# Point mutations in a nanobody designed against a universal stress protein

Target, a universal stress protein: MYNTILVPIDISEDDLTHMVIPYVQAHTALNTAKVHFLTVIPSQPYYSSLGLAYSVEMPKMKEFQHAALSKLDEIVKQFKIPADKIQTHAVTGSPKDQILKLAEMVSADLIIIASHKPDISTYLLGSNAAAVVRHAKCPVLVVR

Starting binder, a 112-residue nanobody (VHH): EVQLVESGGGLVQAGGSLRLSCVASGIGARLIYAAWYRQPPGNERDWVATIYADIKMYADSVKGRFTVSRDNAKNTLYLQMNSLEPEDTATYYCWDRLRGIWGQGTLVTVSS

Folding the sequences together gives this model.
């Protein structure tokens, strides 16, 4: 039985969110599990013609993170989980790295992640799910 | 390869309005995480607005006057500019943050 579940949410992809709802609800029906919802604001480095990786800082990044957290708080209401069993997180960085980092920090014993077909062009699709499956230290449920 | 093309610039009187467009083309062209920058004559590029999903952020100098939006069906980013002032005169650039790609720019001139 799972006690600490991590659910990555792409706030730009409502369809991915809707795909995971029934699976998350199935694992939380007894109201015994704590669910951590995570959204990652991408901070992918830019590469110059010289091959140097760099990141252009977006002004007001902290305000942007607060807005993303507020959006996530709204989205997670759809899961109909008691508020004392939920924690929401909004961070910047690489989705695969941040998912694995949080999973370790909260000692997640299950990750539930959506994966779209490769022909849908989002940075949180396919490749992030594959990386999470390869490197997670707990079971991963990939919803397709 | 993805290309960005801005349009909608021109000459406008102070207090007027313009709408800029940035059309993304190419395989996998989606403007999910994109921004507008502007370069006043003889100056560095300044950040104007950013959009990610439904989240929109603006530079203090344009907040309340400019609105960024996106039409996913057309792969188009918009900048609605209202209550234009002479200091808004600049070349406006579209930036795809995920791909690190700039457009070529569209000139906006605001006369007094």

The site on the target included helical residues Glu63, Phe64, Ala67, Ala68 and Lys71, strand residues Ile41 and Pro42, and loop residues Ile11, Ser12, Glu13, Pro59 and Lys60. The starting nanobody met this surface and its surroundings with all three complementarity-determining regions (CDRs) and part of its framework. Residues are numbered sequentially along each chain, not by an antibody scheme.

All structures and binding changes reported here were computational predictions, not observations. Each trial introduced a mutation into the best design so far, termed the incumbent.

## Trial 1: Ile32Thr

Ile32Thr left predicted binding essentially unaffected, and the incumbent stood. In CDR1, the isoleucine had only grazed target Ser12 and Ser121, and threonine kept a marginal contact with Ser12. Such a peripheral side chain probably had little hydrophobic contact to lose.

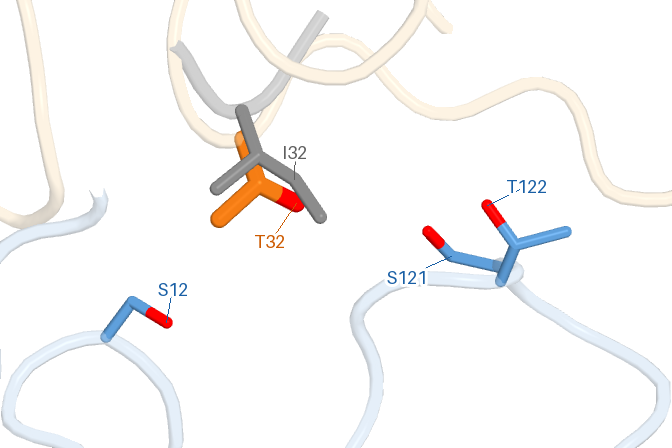
Ile32Thr beside target Ser12, Ser121 and Thr122, with the old side chain in gray, the new one in orange and target residues in blue. These views use one predicted model apiece and draw its polar contacts as dashes; only those that persist from model to model count as bonds in the text.

## Trial 2: Arg99Leu

The Arg99Leu variant gained predicted affinity and became the incumbent. This CDR3 position exchanged a glancing contact with target Ser121 for equally light ones with target Pro45 and Tyr47, while binder Leu98 lost its packing against target Tyr123. Leucine may have suited the proline and aromatic rings better than a charged group, although contacts so faint offered only a partial explanation.

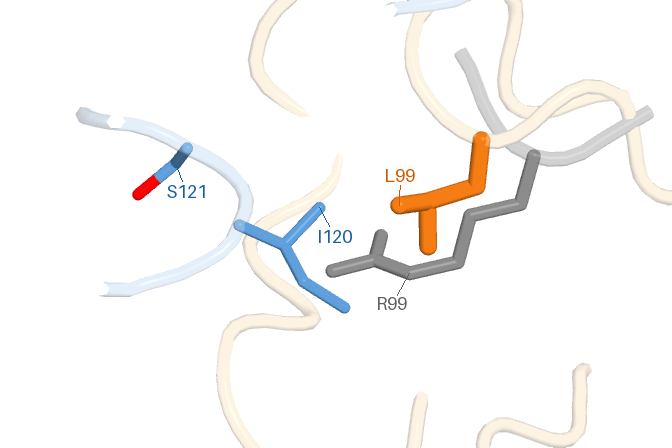
Arg99Leu with target Ile120 and Ser121.

## Trial 3: Trp95Val

In silico, Trp95Val did not appreciably alter affinity, and it was not kept. The CDR3 tryptophan had rested against target Val56, whereas valine made no persistent contact. Binder Trp47 gained packing against target Met58, which may have offset the loss of the large ring.

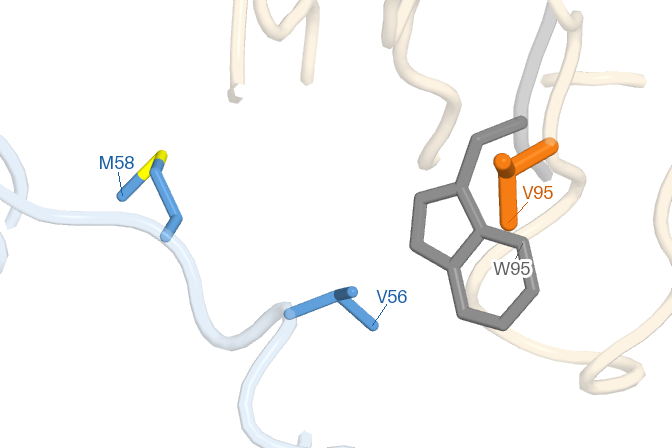
Trp95Val with target Val56 and Met58.

## Trial 4: Tyr33His

The net result of Tyr33His was poorer predicted binding, so tyrosine stayed. Its ring, in CDR1, had lain against target Ile41 and Pro42; histidine instead formed a hydrogen bond to the Pro42 backbone. Binder Asp54 gained packing against target Lys71, but binder Tyr37 lost a hydrogen bond to the backbone of target Glu57. The smaller, more polar ring appeared to be a poor cover for this nonpolar stretch of strand.

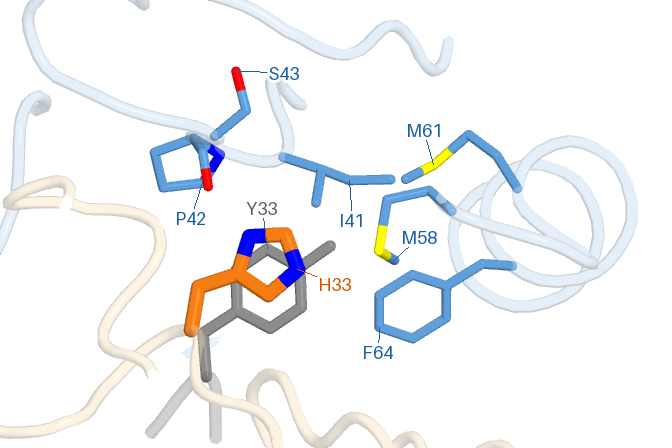
Tyr33His with target residues including Ile41, Pro42 and Phe64.

## Trial 5: Ile32Gly

The Ile32Gly variant was on a par with the incumbent in predicted affinity and was not adopted. Removing the side chain abolished a faint contact with target Ser12. Together with the threonine result, this suggested that the side chain at binder position 32 contributed little.

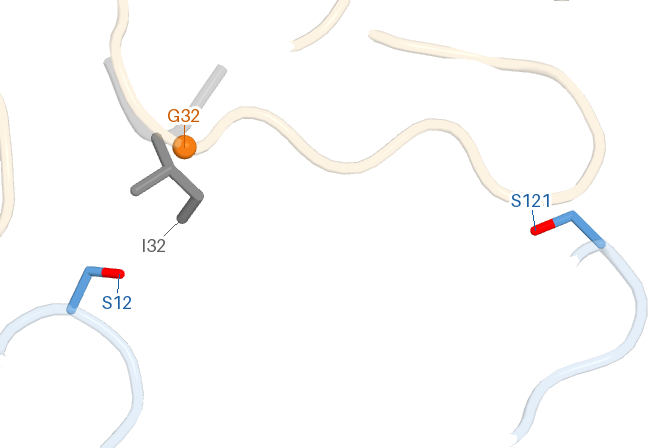
Ile32Gly with target Ser12 and Ser121.

## Trial 6: Leu98Arg

In silico, Leu98Arg raised affinity for the target, and it was carried forward alongside Arg99Leu. The CDR3 leucine had leaned on target Pro42 and Tyr46 and shared a backbone-to-backbone hydrogen bond with Tyr46. Arginine retained only the hydrogen bond, which requires no particular side chain. No new interaction appeared, so the contacts did not explain the gain.

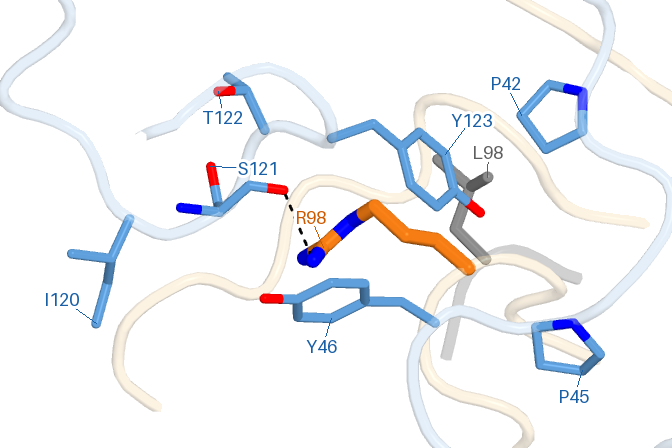
Leu98Arg with target residues including Pro42, Tyr46 and Tyr123.

## Trial 7: Met57Asp

The net result of Met57Asp was far poorer predicted binding, and it was rejected. The CDR2 methionine had lain against Glu63 and Phe64 on the target helix; with aspartate, the nanobody could not be placed reliably. A plausible cause was the exchange of a flexible nonpolar chain for a short carboxylate, which would be costly to bury beside the phenylalanine and repelled by the glutamate.

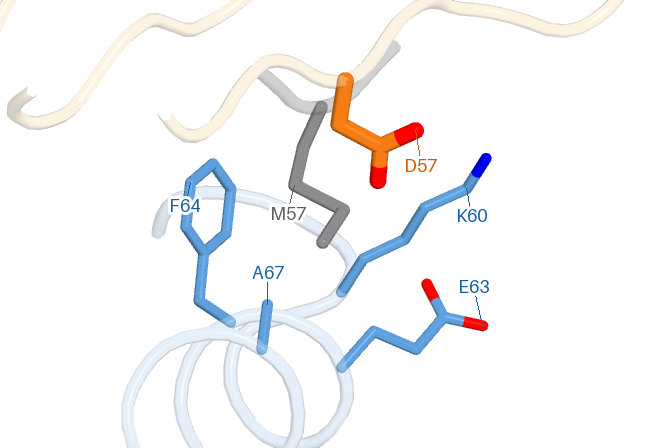
Met57Asp with target Lys60, Glu63, Phe64 and Ala67.

## Trial 8: Tyr58Phe

The Tyr58Phe variant showed about the same predicted affinity, leaving the incumbent in place. Both versions of this CDR2 residue formed a hydrogen bond to target Lys60 through their own backbone. The tyrosine hydroxyl played no part in that bond, which probably explained why it was dispensable.

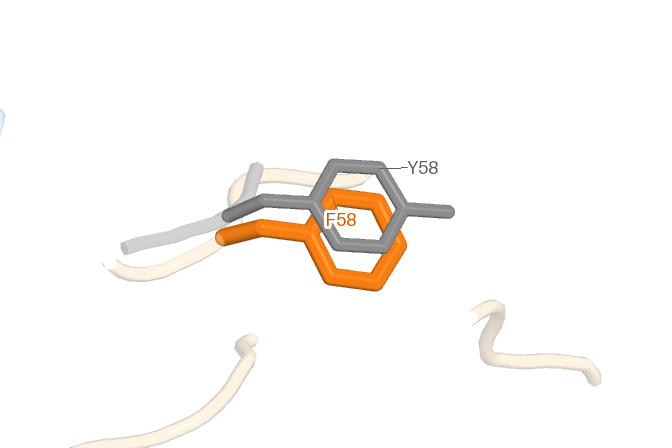
Tyr58Phe, with no target residue near enough to be drawn.

## Trial 9: Ile55Val

In silico, Ile55Val lowered affinity for the target, and it was discarded. The CDR2 isoleucine had fitted against target Phe64, Ala67 and Ala68, but valine, one carbon smaller, no longer reached Ala68. Binder Tyr37 also lost its packing against target Val56 and its hydrogen bond to the backbone of target Glu57. Alanines leave room on a helix face, and isoleucine presumably filled that room more completely.

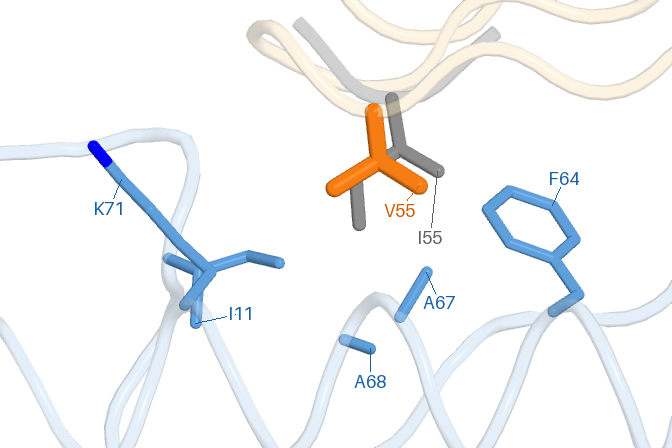
Ile55Val with target Ile11, Phe64, Ala67, Ala68 and Lys71.

## Trial 10: Arg97Gln

On balance, Arg97Gln improved predicted binding and entered the incumbent. The CDR3 arginine had formed a hydrogen bond to the backbone of target Ser43 and rested against target Met58. Glutamine only skimmed target Pro42, Ser43, Gln44, Pro45 and Met58. Since the direct contacts became lighter, they did not account for the benefit; relief from accommodating a long, charged side chain was one possibility.

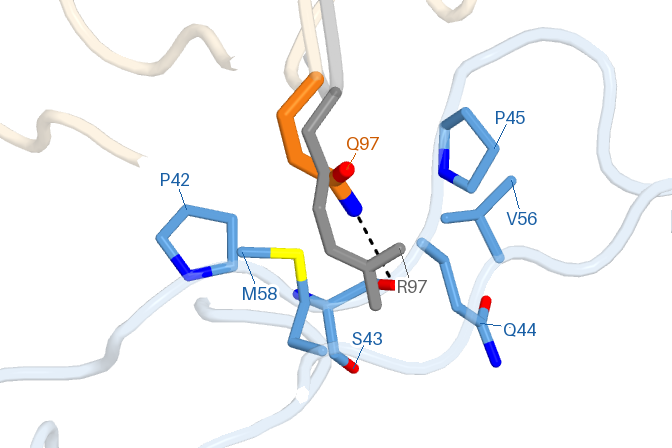
Arg97Gln with target Pro42 to Pro45, Val56 and Met58.

## Trial 11: Ala53Val

The Ala53Val variant roughly matched the incumbent in predicted affinity and was not retained. In CDR2, alanine had contacted target Ser12. Valine reached target Ile11 as well, and binder Ile32 also settled against target Ser12. There was apparently room for a larger side chain, but the added contact brought no clear advantage.

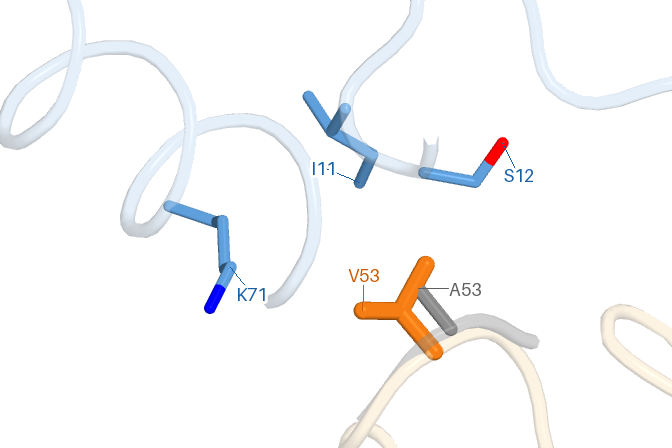
Ala53Val with target Ile11, Ser12 and Lys71.

## Trial 12: Gln97Val

In silico, Gln97Val left affinity about the same, so glutamine remained. Valine replaced the diffuse contacts of glutamine with firmer packing against target Met58, which binder Trp95 now also engaged. Binder Tyr33, however, lost a hydrogen bond to the backbone of target Pro42. The parity of a polar and a nonpolar residue suggested that the earlier gain here owed more to removing arginine than to adding an amide.

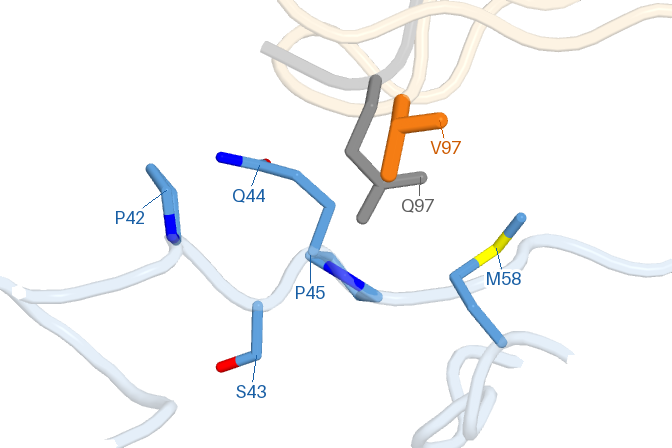
Gln97Val with target Pro42 to Pro45 and Met58.

## Trial 13: Arg30Lys

Overall, Arg30Lys had no clear effect on predicted binding and was set aside. The CDR1 arginine had formed a salt bridge with target Glu13, whereas lysine, despite its equal charge, merely brushed target Ser121. The ion pair seemed to contribute little, as is common when water competes for surface charges.

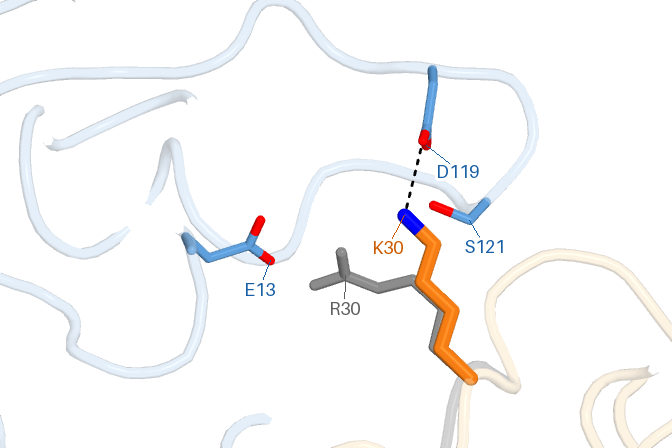
Arg30Lys with target Glu13, Asp119 and Ser121.

## Trial 14: Ile55Gln

The Ile55Gln variant suffered a large loss of predicted affinity and was rejected. Whereas isoleucine had nestled against target Phe64, Ala67 and Ala68, glutamine yielded no trustworthy binding geometry. Those target side chains offer an amide no conventional hydrogen-bond partner. Read with the milder loss for valine, the result implied that this position needed both nonpolar character and sufficient reach.

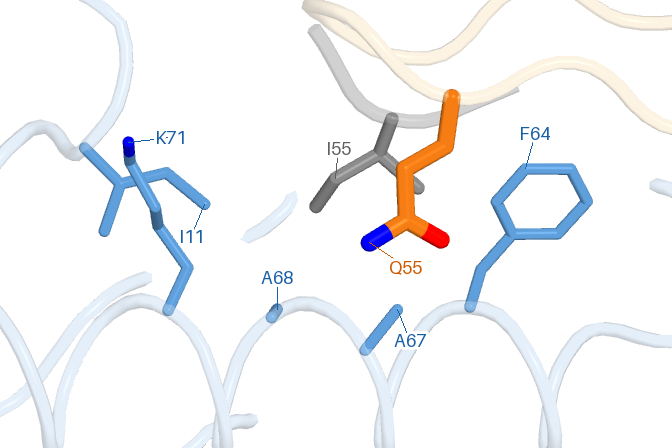
Ile55Gln with target Ile11, Phe64, Ala67, Ala68 and Lys71.

## Trial 15: Asp54Arg

In silico, Asp54Arg made little difference to affinity, and the incumbent stood. This CDR2 mutation replaced a salt bridge to target Lys71 with a positive charge close to that lysine, and binder Tyr33 lost its hydrogen bond to the backbone of target Pro42. Meanwhile, binder Ala53 gained contact with target Ile11, and target Tyr46 acquired packing from binder Trp95 and a hydrogen bond with the backbone of binder Gln97. Either these additions compensated, or the salt bridge had been worth little.

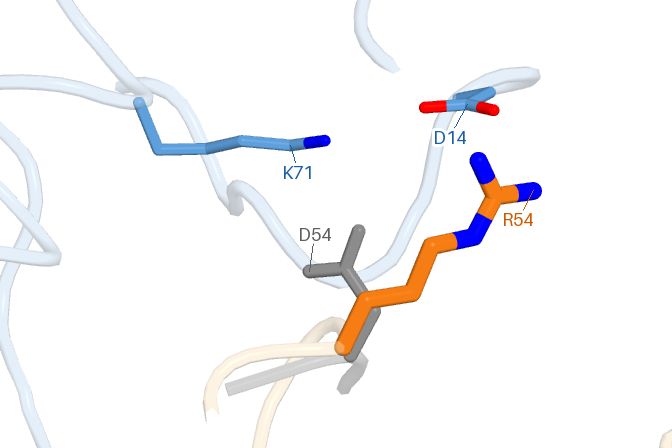
Asp54Arg with target Asp14 and Lys71.

## Trial 16: Ile101Trp

The net result of Ile101Trp was weaker predicted binding, and it was not kept. Neither residue at this CDR3 position made lasting contact with the target. The nanobody nevertheless shifted, bringing binder Tyr33 against target Phe64 and binder Met57 against target Lys60. The bulky ring may have acted indirectly by disturbing CDR3, but the contacts alone did not explain the loss.

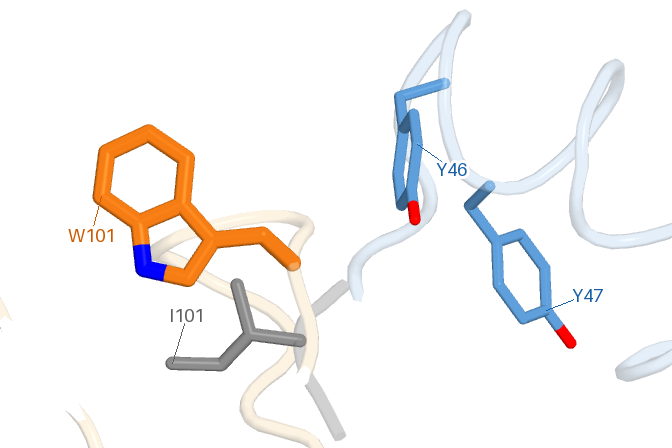
Ile101Trp with target Tyr46 and Tyr47.

## Trial 17: Lys56Ile

The Lys56Ile variant gained predicted affinity and became the incumbent. Neither lysine nor isoleucine at this CDR2 position engaged the target consistently, so no direct contact explained the gain. The residue lay between binder Ile55 and Met57, and a β-branched side chain might have steadied the backbone that presented them to the target helix.

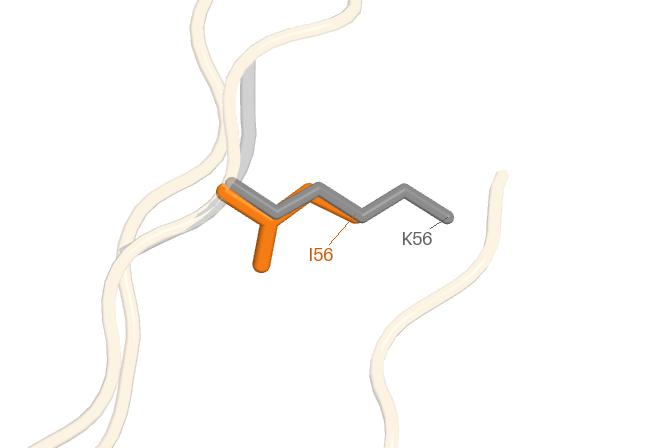
Lys56Ile, with no target residue near enough to be drawn.

## Lys56Ile/Arg97Gln/Leu98Arg/Arg99Leu

The best design overall carried Lys56Ile/Arg97Gln/Leu98Arg/Arg99Leu. It was predicted to bind far better than the starting nanobody, and its interface was modelled with confidence.

Final sequence: EVQLVESGGGLVQAGGSLRLSCVASGIGARLIYAAWYRQPPGNERDWVATIYADIIMYADSVKGRFTVSRDNAKNTLYLQMNSLEPEDTATYYCWDQRLGIWGQGTLVTVSS

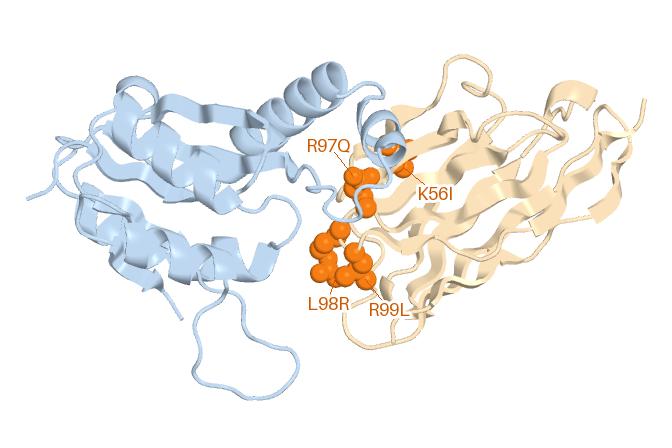
The final complex, with the target in pale blue, the binder in pale orange and the side chains of Lys56Ile/Arg97Gln/Leu98Arg/Arg99Leu as orange spheres.

## What the predictions favored for this target

The predictions favored nonpolar coverage of the target helix around Phe64 and the strand at Ile41 and Pro42. In the binder, this meant isoleucine at position 55, a long uncharged side chain such as methionine at 57, and tyrosine rather than histidine at 33. Binder Tyr37, Trp47, Thr50 and Tyr52 extended this surface, binder Ile27 met target Asp119, and binder Asp60 paired with target Lys60, but none of these was varied.

The predicted gains arose outside that core, with isoleucine at binder position 56, a smaller neutral residue in place of arginine at 97, arginine at 98 and leucine at 99. None was fully explained by direct contacts. Binder positions 32, 53, 58 and 95 tolerated the mutations tried, and the salt bridges from binder Arg30 and Asp54 were individually dispensable. The changes to avoid, according to the predictions, were tryptophan at binder position 101, reduced nonpolar reach at 33 or 55 and, above all, a polar or acidic side chain at 55 or 57, facing target Phe64.